Scientist: This site on a putative beta-lactamase-inhibitor-like PepSY-like domain-containing protein from Psychroflexus is mostly beta strand, crowded with carboxylates and short of hydrophobic side chains. How does a nanobody compete with water for such a surface?

The target is: MKKITLLLCAILVTLSSCSDDDDNTNQVLLTESEIPTAITTYVNTYFADNTIDRAVKDMDNNTIEYDIYLSGNFTLEFNADYEIIDIDGVTALPDSVIPPAILMYVNENYPQQFIKGWELEMDYQQVELNNNIEIEFTMTGEFIRVD

The starting nanobody is: QVQLVESGGGLVQAGGSLRLSCAASGRIFRRRAMGWFRQAPGKEREIVGAISKSGGSTYYADSVRGRVTISRDYAQNTVYLQMNSLKPEDTAVYYCAANLDLFNLIEGYIDPNTYWGQGTQVTVSS

Structure prediction before any mutation:
């Protein structure tokens, strides 16, 4: 009990030293049971060796998004329909979350690099390599351009 | 390419104003919060303030409260830090940062995936 209180006091001291104008009213920290099952299924399927450290439901701008923070410094973002729309990492993303055509293109053209980010846009998808190069692909995985 | 480019630093007299700009590549501008940190000589880097991806939420450190305003320009992919009533204690290198989470910043935690600019010097003379 006192350890928990001391940890909370340390967090509160840090927060009070940093903030007079924070506005986080549209974000809700989810408990494990509040995380949509489609999202936990995705994590268990593609990030089986990682644990969920924090799950946040973001209700900003009349839209719902879910931000999932995993062990190993992976961050996942899901839309209101529980579809994955962004994957961000410090280390390589699992190959299984990258469409095979994209993975093949990157392996052939950037053999010294790895994919650390993937993002879904309206009509294309994009990867980020560890050297911060960004590459756009069609929804079927065909190369469009290097940004 | 993911890049953050700060500008607008310089020398200013105490009580003056300065506006810093951070031009960002498109992906990181729209995905998560962006913000400003500063580091004075011999001190640790500290948060100045941050703004949500939508622009609807802001966060400011107590040391600058009431004197700074963060804003975003989505057409130019730029985040601004307007600083007023500057004090010699504000002298520092100011860094733009992207891929932030306001919830983590409120708890005093900086994500390891944070993107940093090169920094711009602000010097406030007496």
């Amino acid at each position: 009990m006192k350890k928990i209180t001391l940890l909370l006091c340390a967090i509160l001291v840090t927060l009070s030293s940093c903030s007079d104008d924070d506005d986080n009213t549209n974000q809700v920290l989810l408990t494990e049971s509040e995380i949509p099952t489609a999202i936990t299924t995705y994590v268990n399927t593609y990030f089986a060796d990682n644990t969920i450290d924090r799950a946040v439901k973001d209700m900003d701008n009349n839209t719902i998004e879910y931000d999932i923070y995993l062990s190993g410094n992976f961050t996942l973002e899901f839309n209101a329909d529980y579809e994955i729309i962004d994957i961000d990492g410090v280390t390589a993303l699992p190959d299984s979350v990258i469409p095979p055509a994209i993975l093949m293109y990157v392996n052939e053209n950037y053999p010294q690099q790895f994919i650390k980010g993937w993002e879904l846009e309206m009509d294309y998808q994009q990867v980020e390599l560890n050297n911060n190069i960004e590459i756009e692909f069609t929804m079927t995985g065909e190369f469009i351009r290097v940004d | 390419q993911v890049q953050l480019v700060e500008s607008g630093g310089g020398l200013v007299q105490a009580g003056g104003s300065l506006r810093l700009s951070c031009a960002a590549s498109g992906r990181i501008f729209r995905r998560r919060a962006m913000g400003w940190f500063r580091q004075a000589p011999g001190k640790e880097r500290e948060i100045v303030g941050a703004i949500s991806k939508s622009g609807g939420s802001t966060y400011y450190a107590d040391s600058v409260r009431g004197r700074v305003t963060i804003s975003r320009d989505y057409a130019q992919n730029t985040v601004y830090l307007q600083m007023n009533s500057l004090k010699p204690e504000d002298t520092a290198v100011y860094y733009c940062a992207a891929n932030l989470d306001l919830f983590n910043l409120i708890e005093g935690y900086i994500d390891p995936n944070t993107y940093w600019g090169q920094g711009t010097q602000v010097t406030v003379s007496s």

Colleague: All the structures are computed, and each change in binding is a prediction model's assessment of the interface, not a measurement. Numbering runs sequentially along each chain, with no antibody scheme. Initially, binder R27, R30 and R31 in CDR1 and K53 in CDR2 form salt bridges, while F103 in CDR3 rests against target L29 and R54.

Scientist: What happens when the binder takes R30H/I106L/Y115W?

Colleague: That is predicted to weaken binding. Originally R30 pairs with target E121, Y115 hydrogen-bonds to target E128, and I106 has no stable partner. The candidate cannot be placed reliably, so losing those polar contacts is only a possible explanation.

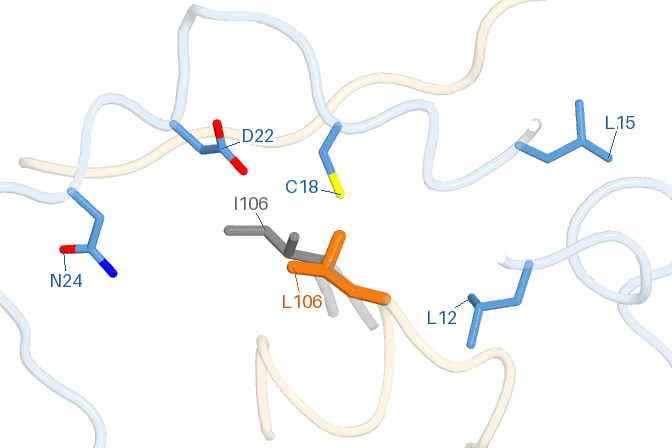
I106L is shown with the old side chain gray, the new one orange, and target residues including L12, L15 and C18 blue. The close-ups each come from a single predicted structure, whose polar contacts are dashed; the text follows the consensus of the predictions, so the two can differ.

Scientist: And F103S, again from the start?

Colleague: It is predicted to weaken binding greatly. The resulting pose is uncertain, but serine is probably too small and polar to replace the ring against target L29 and R54.

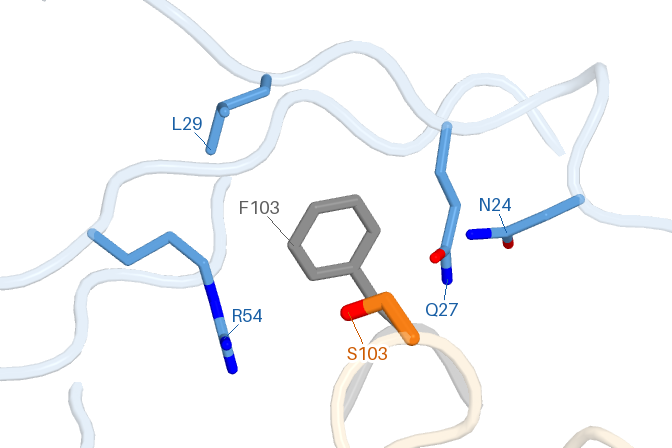
F103S is overlaid on the earlier pose, beside target Q27, L29 and R54.

Scientist: How about L100R/F103L/T114V?

Colleague: This candidate is predicted to strengthen binding greatly and becomes the running best. L100 has no lasting contact, whereas R100 forms salt bridges with target E77, D86 and D88. L103 lies against target Q27 and V28, and position 114 stays unengaged. The pose shifts, and binder R32 also reaches target D88. Arginine's broad, positively charged tip plausibly suits this acidic cluster, though no substitution is tested alone.

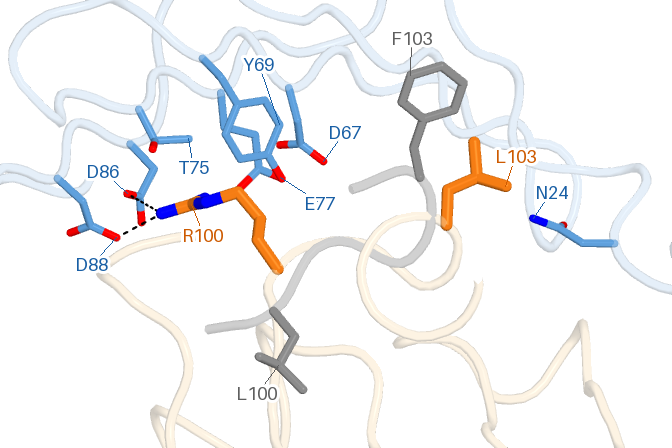
F103L and L100R appear with target N24, E77, D86 and D88.

Scientist: What does adding P112H do?

Colleague: It is predicted to strengthen binding, so it carries forward. Proline touches target N73 and V90, while histidine keeps only N73, which hardly explains a gain. Changes elsewhere, such as binder L102 meeting target T25, may contribute.

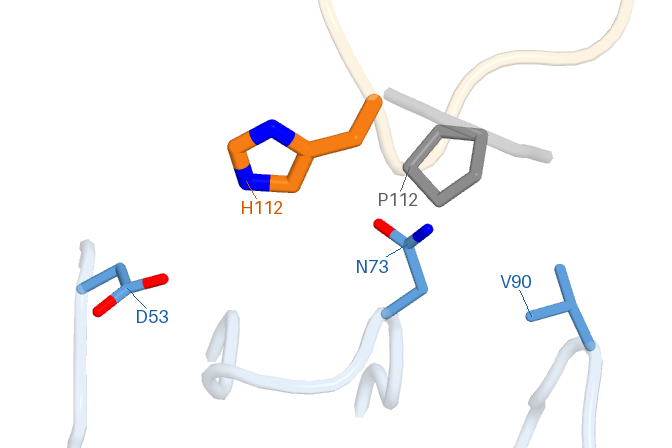
P112H is shown near target D53, N73 and V90.

Scientist: And R27M/S57E/E107G/Y115W?

Colleague: Together they are predicted to weaken binding sharply. M27 loses arginine's salt bridges to target D86, D88, E119 and E128. G107 gives up pairing with target R54, and W115 a hydrogen bond to target D88. E57 bonds to the target backbone, apparently too little compensation.

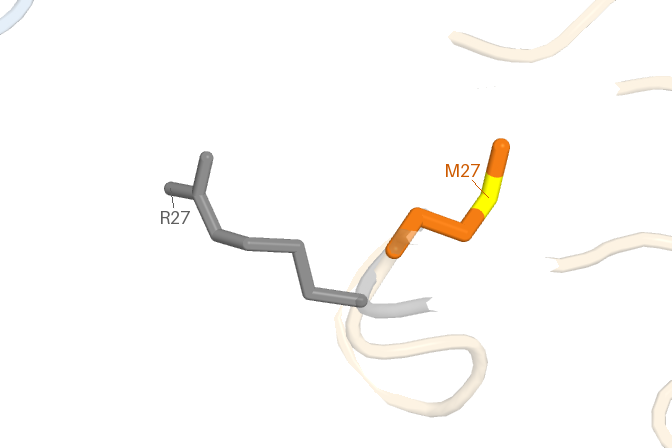
R27M is shown with the old binder overlaid on the new pose and no target residue close enough to draw.

Scientist: What about R27F/S54L/S57N/R100K?

Colleague: Binding is predicted to weaken. L54 rests on target D60 and T63, and N57 bonds to target N26, but F27 holds none of arginine's partners. K100 still pairs with target E77 and D86, although its hydrogen bond to target T75 goes. The lost charge at 27 is a likely contributor.

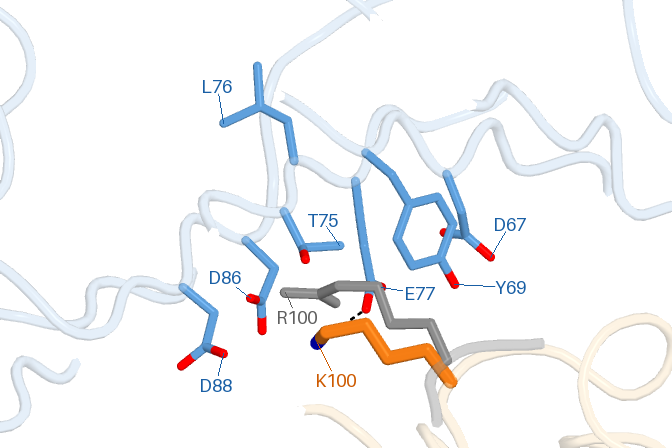
R100K appears among target T75, E77, D86 and D88.

Scientist: How does N104Q fare?

Colleague: It is predicted to weaken binding substantially. N104 hydrogen-bonds to target R54 and Y69; glutamine merely leans on R54, and the pose moves. The extra methylene may leave the amide poorly placed and harder to accommodate.

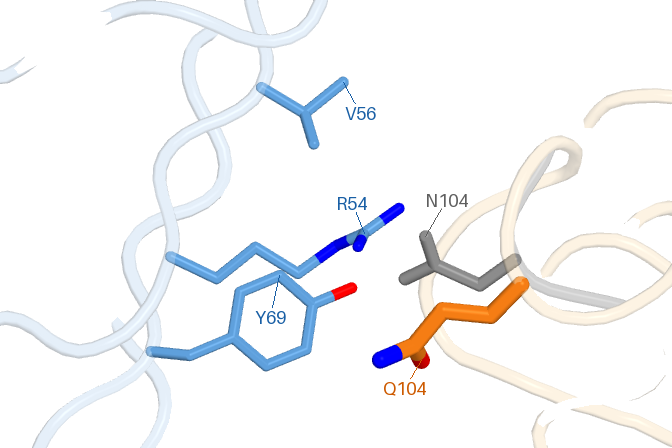
N104Q is shown beside target R54, V56 and Y69.

Scientist: And S52D?

Colleague: This is predicted to weaken binding. Serine only grazes target D60, and aspartate puts another negative charge beside it. Repulsion probably drives the accompanying shift in pose.

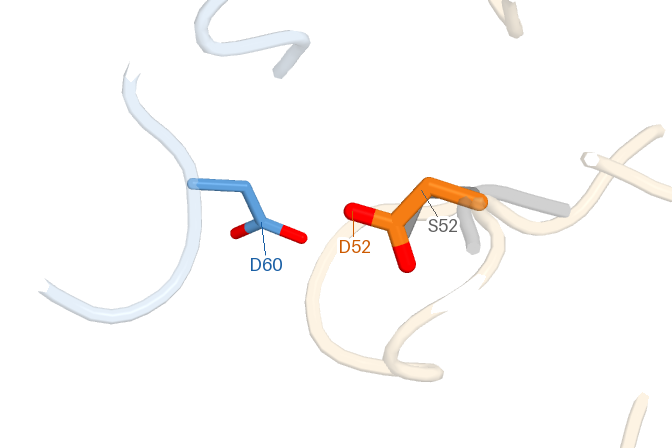
S52D appears next to target D60.

Scientist: What comes of R27N/D101E/Y109D?

Colleague: Binding is predicted to weaken severely. In the running best, R27 sits among acids, D101 lies near target D58 and D67, and Y109 covers target R54 and Y69. No dependable pose emerges, but making the binder more negative seems ill suited to this surface.

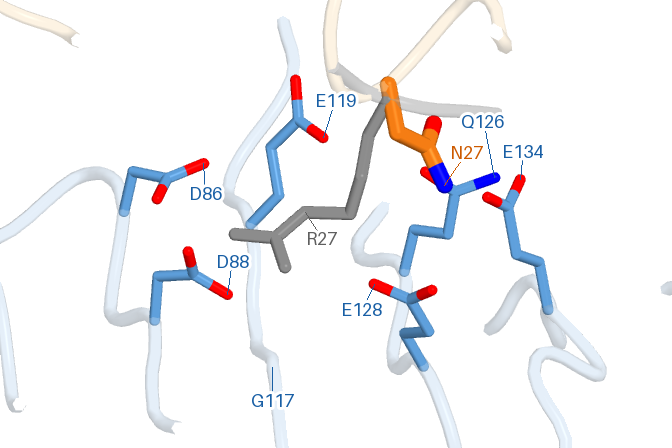
R27N is overlaid on the earlier pose, among target D86, D88, E119 and E128.

Scientist: How about R30L/R31T/S57T?

Colleague: That combination is predicted to weaken binding. R30 pairs with target E119 and E121, and R31 with target E77, D86 and E119; neither replacement keeps a regular contact. T57 simply trades target N24 for N26 as a hydrogen-bond partner, so the missing salt bridges look the likelier cause.

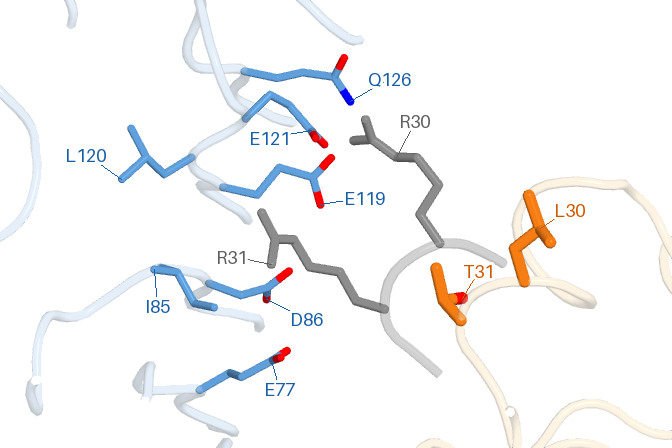
R31T and R30L are shown with target E77, D86, E119 and E121.

Scientist: And R31Q/S57E/Y109H?

Colleague: These are predicted to weaken binding greatly. Q31 offers target D86 and E119 hydrogen bonds in place of salt bridges, E57 brings negative charge near target D60, and H109 keeps target R54 but loses Y69. Each could contribute.

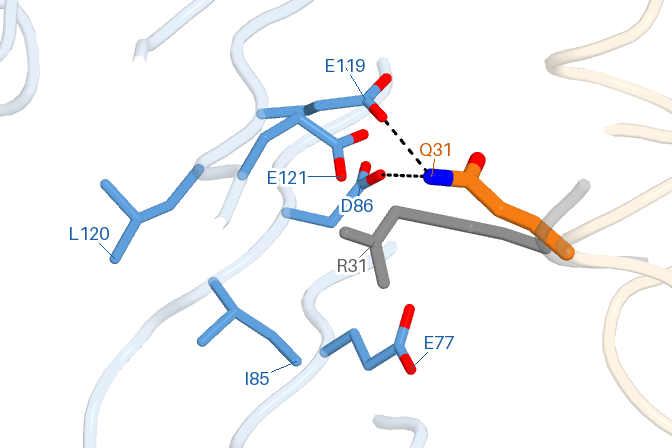
R31Q appears near target E77, D86 and E119.

Scientist: What about S54Y/D101N/N104G/H112P?

Colleague: This is predicted to strengthen binding and becomes the running best, with proline restored at 112 against target N73 and T75. Y54 keeps serine's backbone bond to target D60, spreads across target D60, T63 and E65, and hydrogen-bonds to E65. N101 removes a negative charge near target D58 and D67 and hydrogen-bonds to the latter, plausibly turning repulsion into attraction. G104 surrenders the bonds to target R54 and Y69, so they are dispensable in this setting. The individual effects cannot be separated.

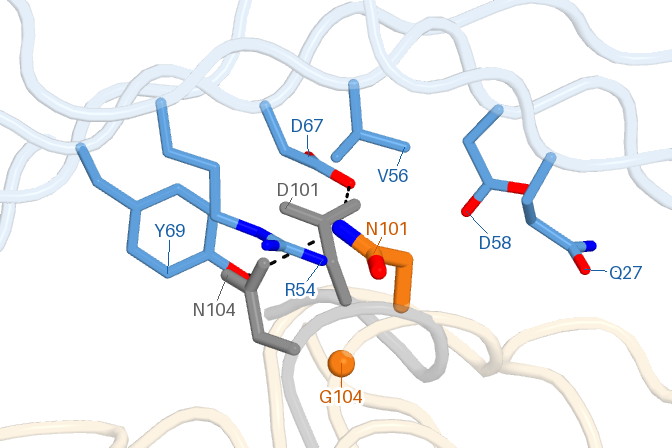
D101N and N104G are shown with target R54, D58, D67 and Y69.

Scientist: From there, what does Y54S/E107D/Y109L do?

Colleague: It is predicted to weaken binding sharply. D107 preserves the salt bridge to target R54, but S54 no longer reaches target T63 or E65, and L109 loses target R54 and Y69. The loss of aromatic surface may be responsible.

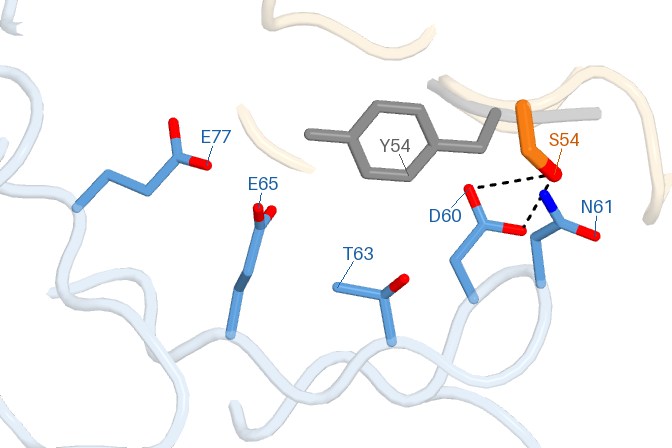
Y54S appears beside target D60, N61, T63 and E65.

Scientist: And R100L/Y109F/N113F?

Colleague: Binding is predicted to weaken greatly. L100 abandons the salt bridges to target E77, D86 and D88, and F109 loses target Y69. F113 exchanges target D88 for a broader patch including N73 and V90. That added packing apparently cannot cover the losses.

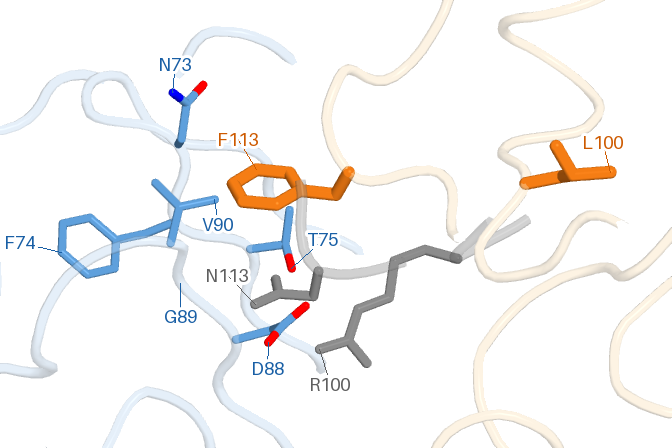
R100L and N113F appear near target N73, T75, D88 and V90, with the old binder overlaid on the new pose.

Scientist: How does Y54M fare?

Colleague: It is predicted to leave binding essentially unchanged, and tyrosine stays. Methionine loses target E65 but still lies against target D60 and T63, while binder R31 gains a salt bridge to target E121. Tyrosine's ring and hydroxyl therefore seem replaceable.

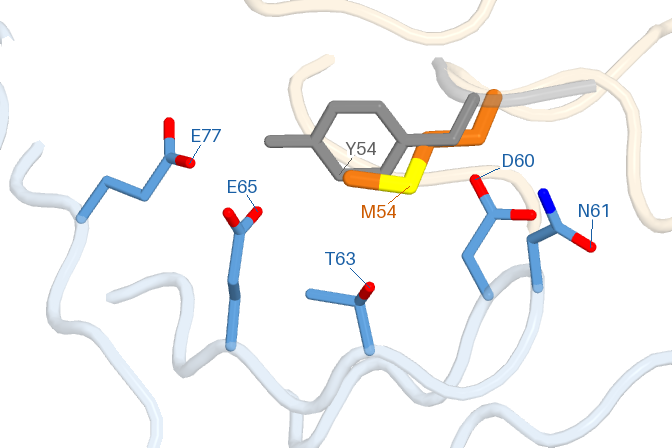
Y54M is shown with target D60, N61, T63 and E65.

Scientist: What about R32M/S52R/Y109F/P112S?

Colleague: They are predicted to weaken binding severely. Beforehand, R32 pairs with target D88, S52 bonds to target D60, Y109 covers target R54 and Y69, and P112 touches target N73 and T75. The new arrangement is too uncertain to show which change matters.

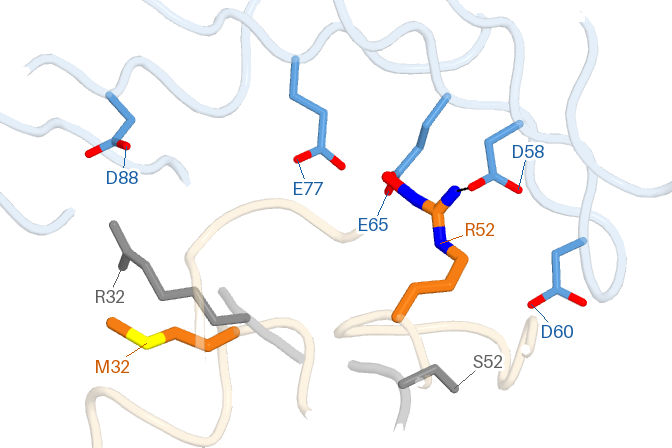
S52R and R32M appear with target D58, D60, E65 and D88.

Scientist: And R27N/N101Y/I106M/N113H?

Colleague: This candidate is predicted to weaken binding substantially. N27 hydrogen-bonds to target E128 but cannot form arginine's salt bridges. H113 loses target D88, as does binder R32. Y101 retains the bonds to target D67 and Y69, and position 106 remains unengaged, so suspicion falls mainly on the lost charge pairing.

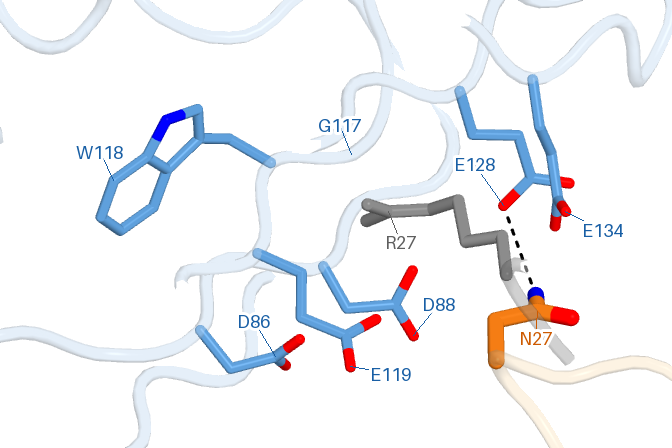
R27N is shown among target D86, D88, E119, E128 and E134.

Scientist: What does L103S do?

Colleague: It is predicted to weaken binding greatly. Leucine nestles against target Q27, L29 and V56; serine only hydrogen-bonds to Q27, and binder R100 loses some packing as the pose moves. Together with F103S, this suggests that the patch needs nonpolar bulk.

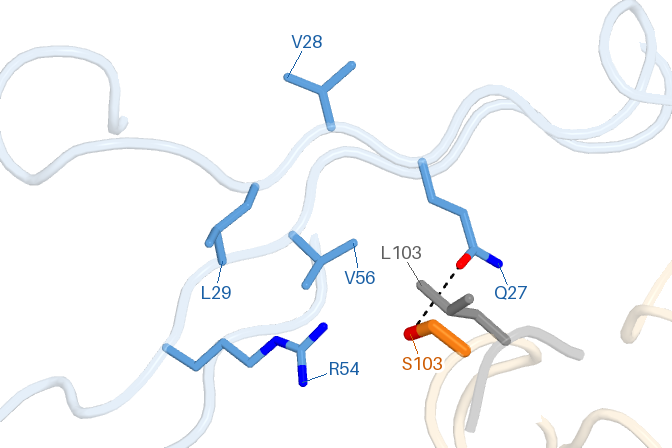
L103S appears beside target Q27, L29 and V56.

Scientist: Which design is best overall?

Colleague: The one carrying S54Y/L100R/D101N/F103L/N104G/T114V, which together are predicted to strengthen binding greatly over the start, with a confidently modelled interface.

Its sequence is: QVQLVESGGGLVQAGGSLRLSCAASGRIFRRRAMGWFRQAPGKEREIVGAISKYGGSTYYADSVRGRVTISRDYAQNTVYLQMNSLKPEDTAVYYCAANRNLLGLIEGYIDPNVYWGQGTQVTVSS

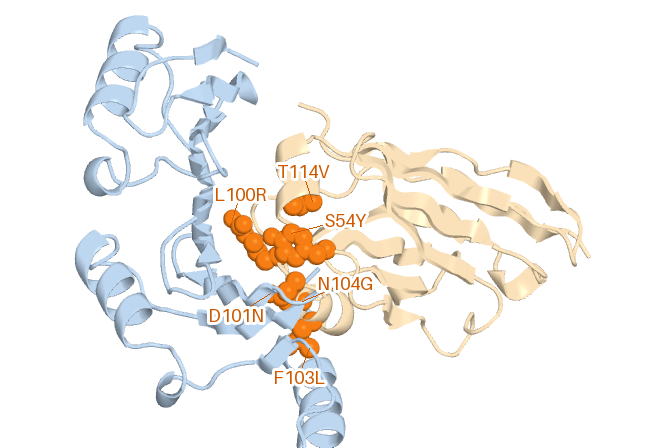
The final complex is shown with the target pale blue, the binder pale orange, and side chains that differ from the start as orange spheres.

Scientist: So what does this target want from a binder?

Colleague: The predictions favor positive charge facing its acidic strands: binder R27, R30, R31, R32, K53 and R100 against target residues such as E77, D86, D88 and E119. That case rests on contacts and combined substitutions. The clearest single-position evidence supports a hydrophobic side chain at binder 103, over target L29 and V56.

They also favor a sizeable side chain at binder 54, with tyrosine and methionine comparable, and, less directly, neutral N101, an acid at 107 facing target R54, and Y109 over target R54 and Y69. They argue against stripping away the arginines, placing acids near target D60, and putting serine at binder 103 or glutamine at binder 104.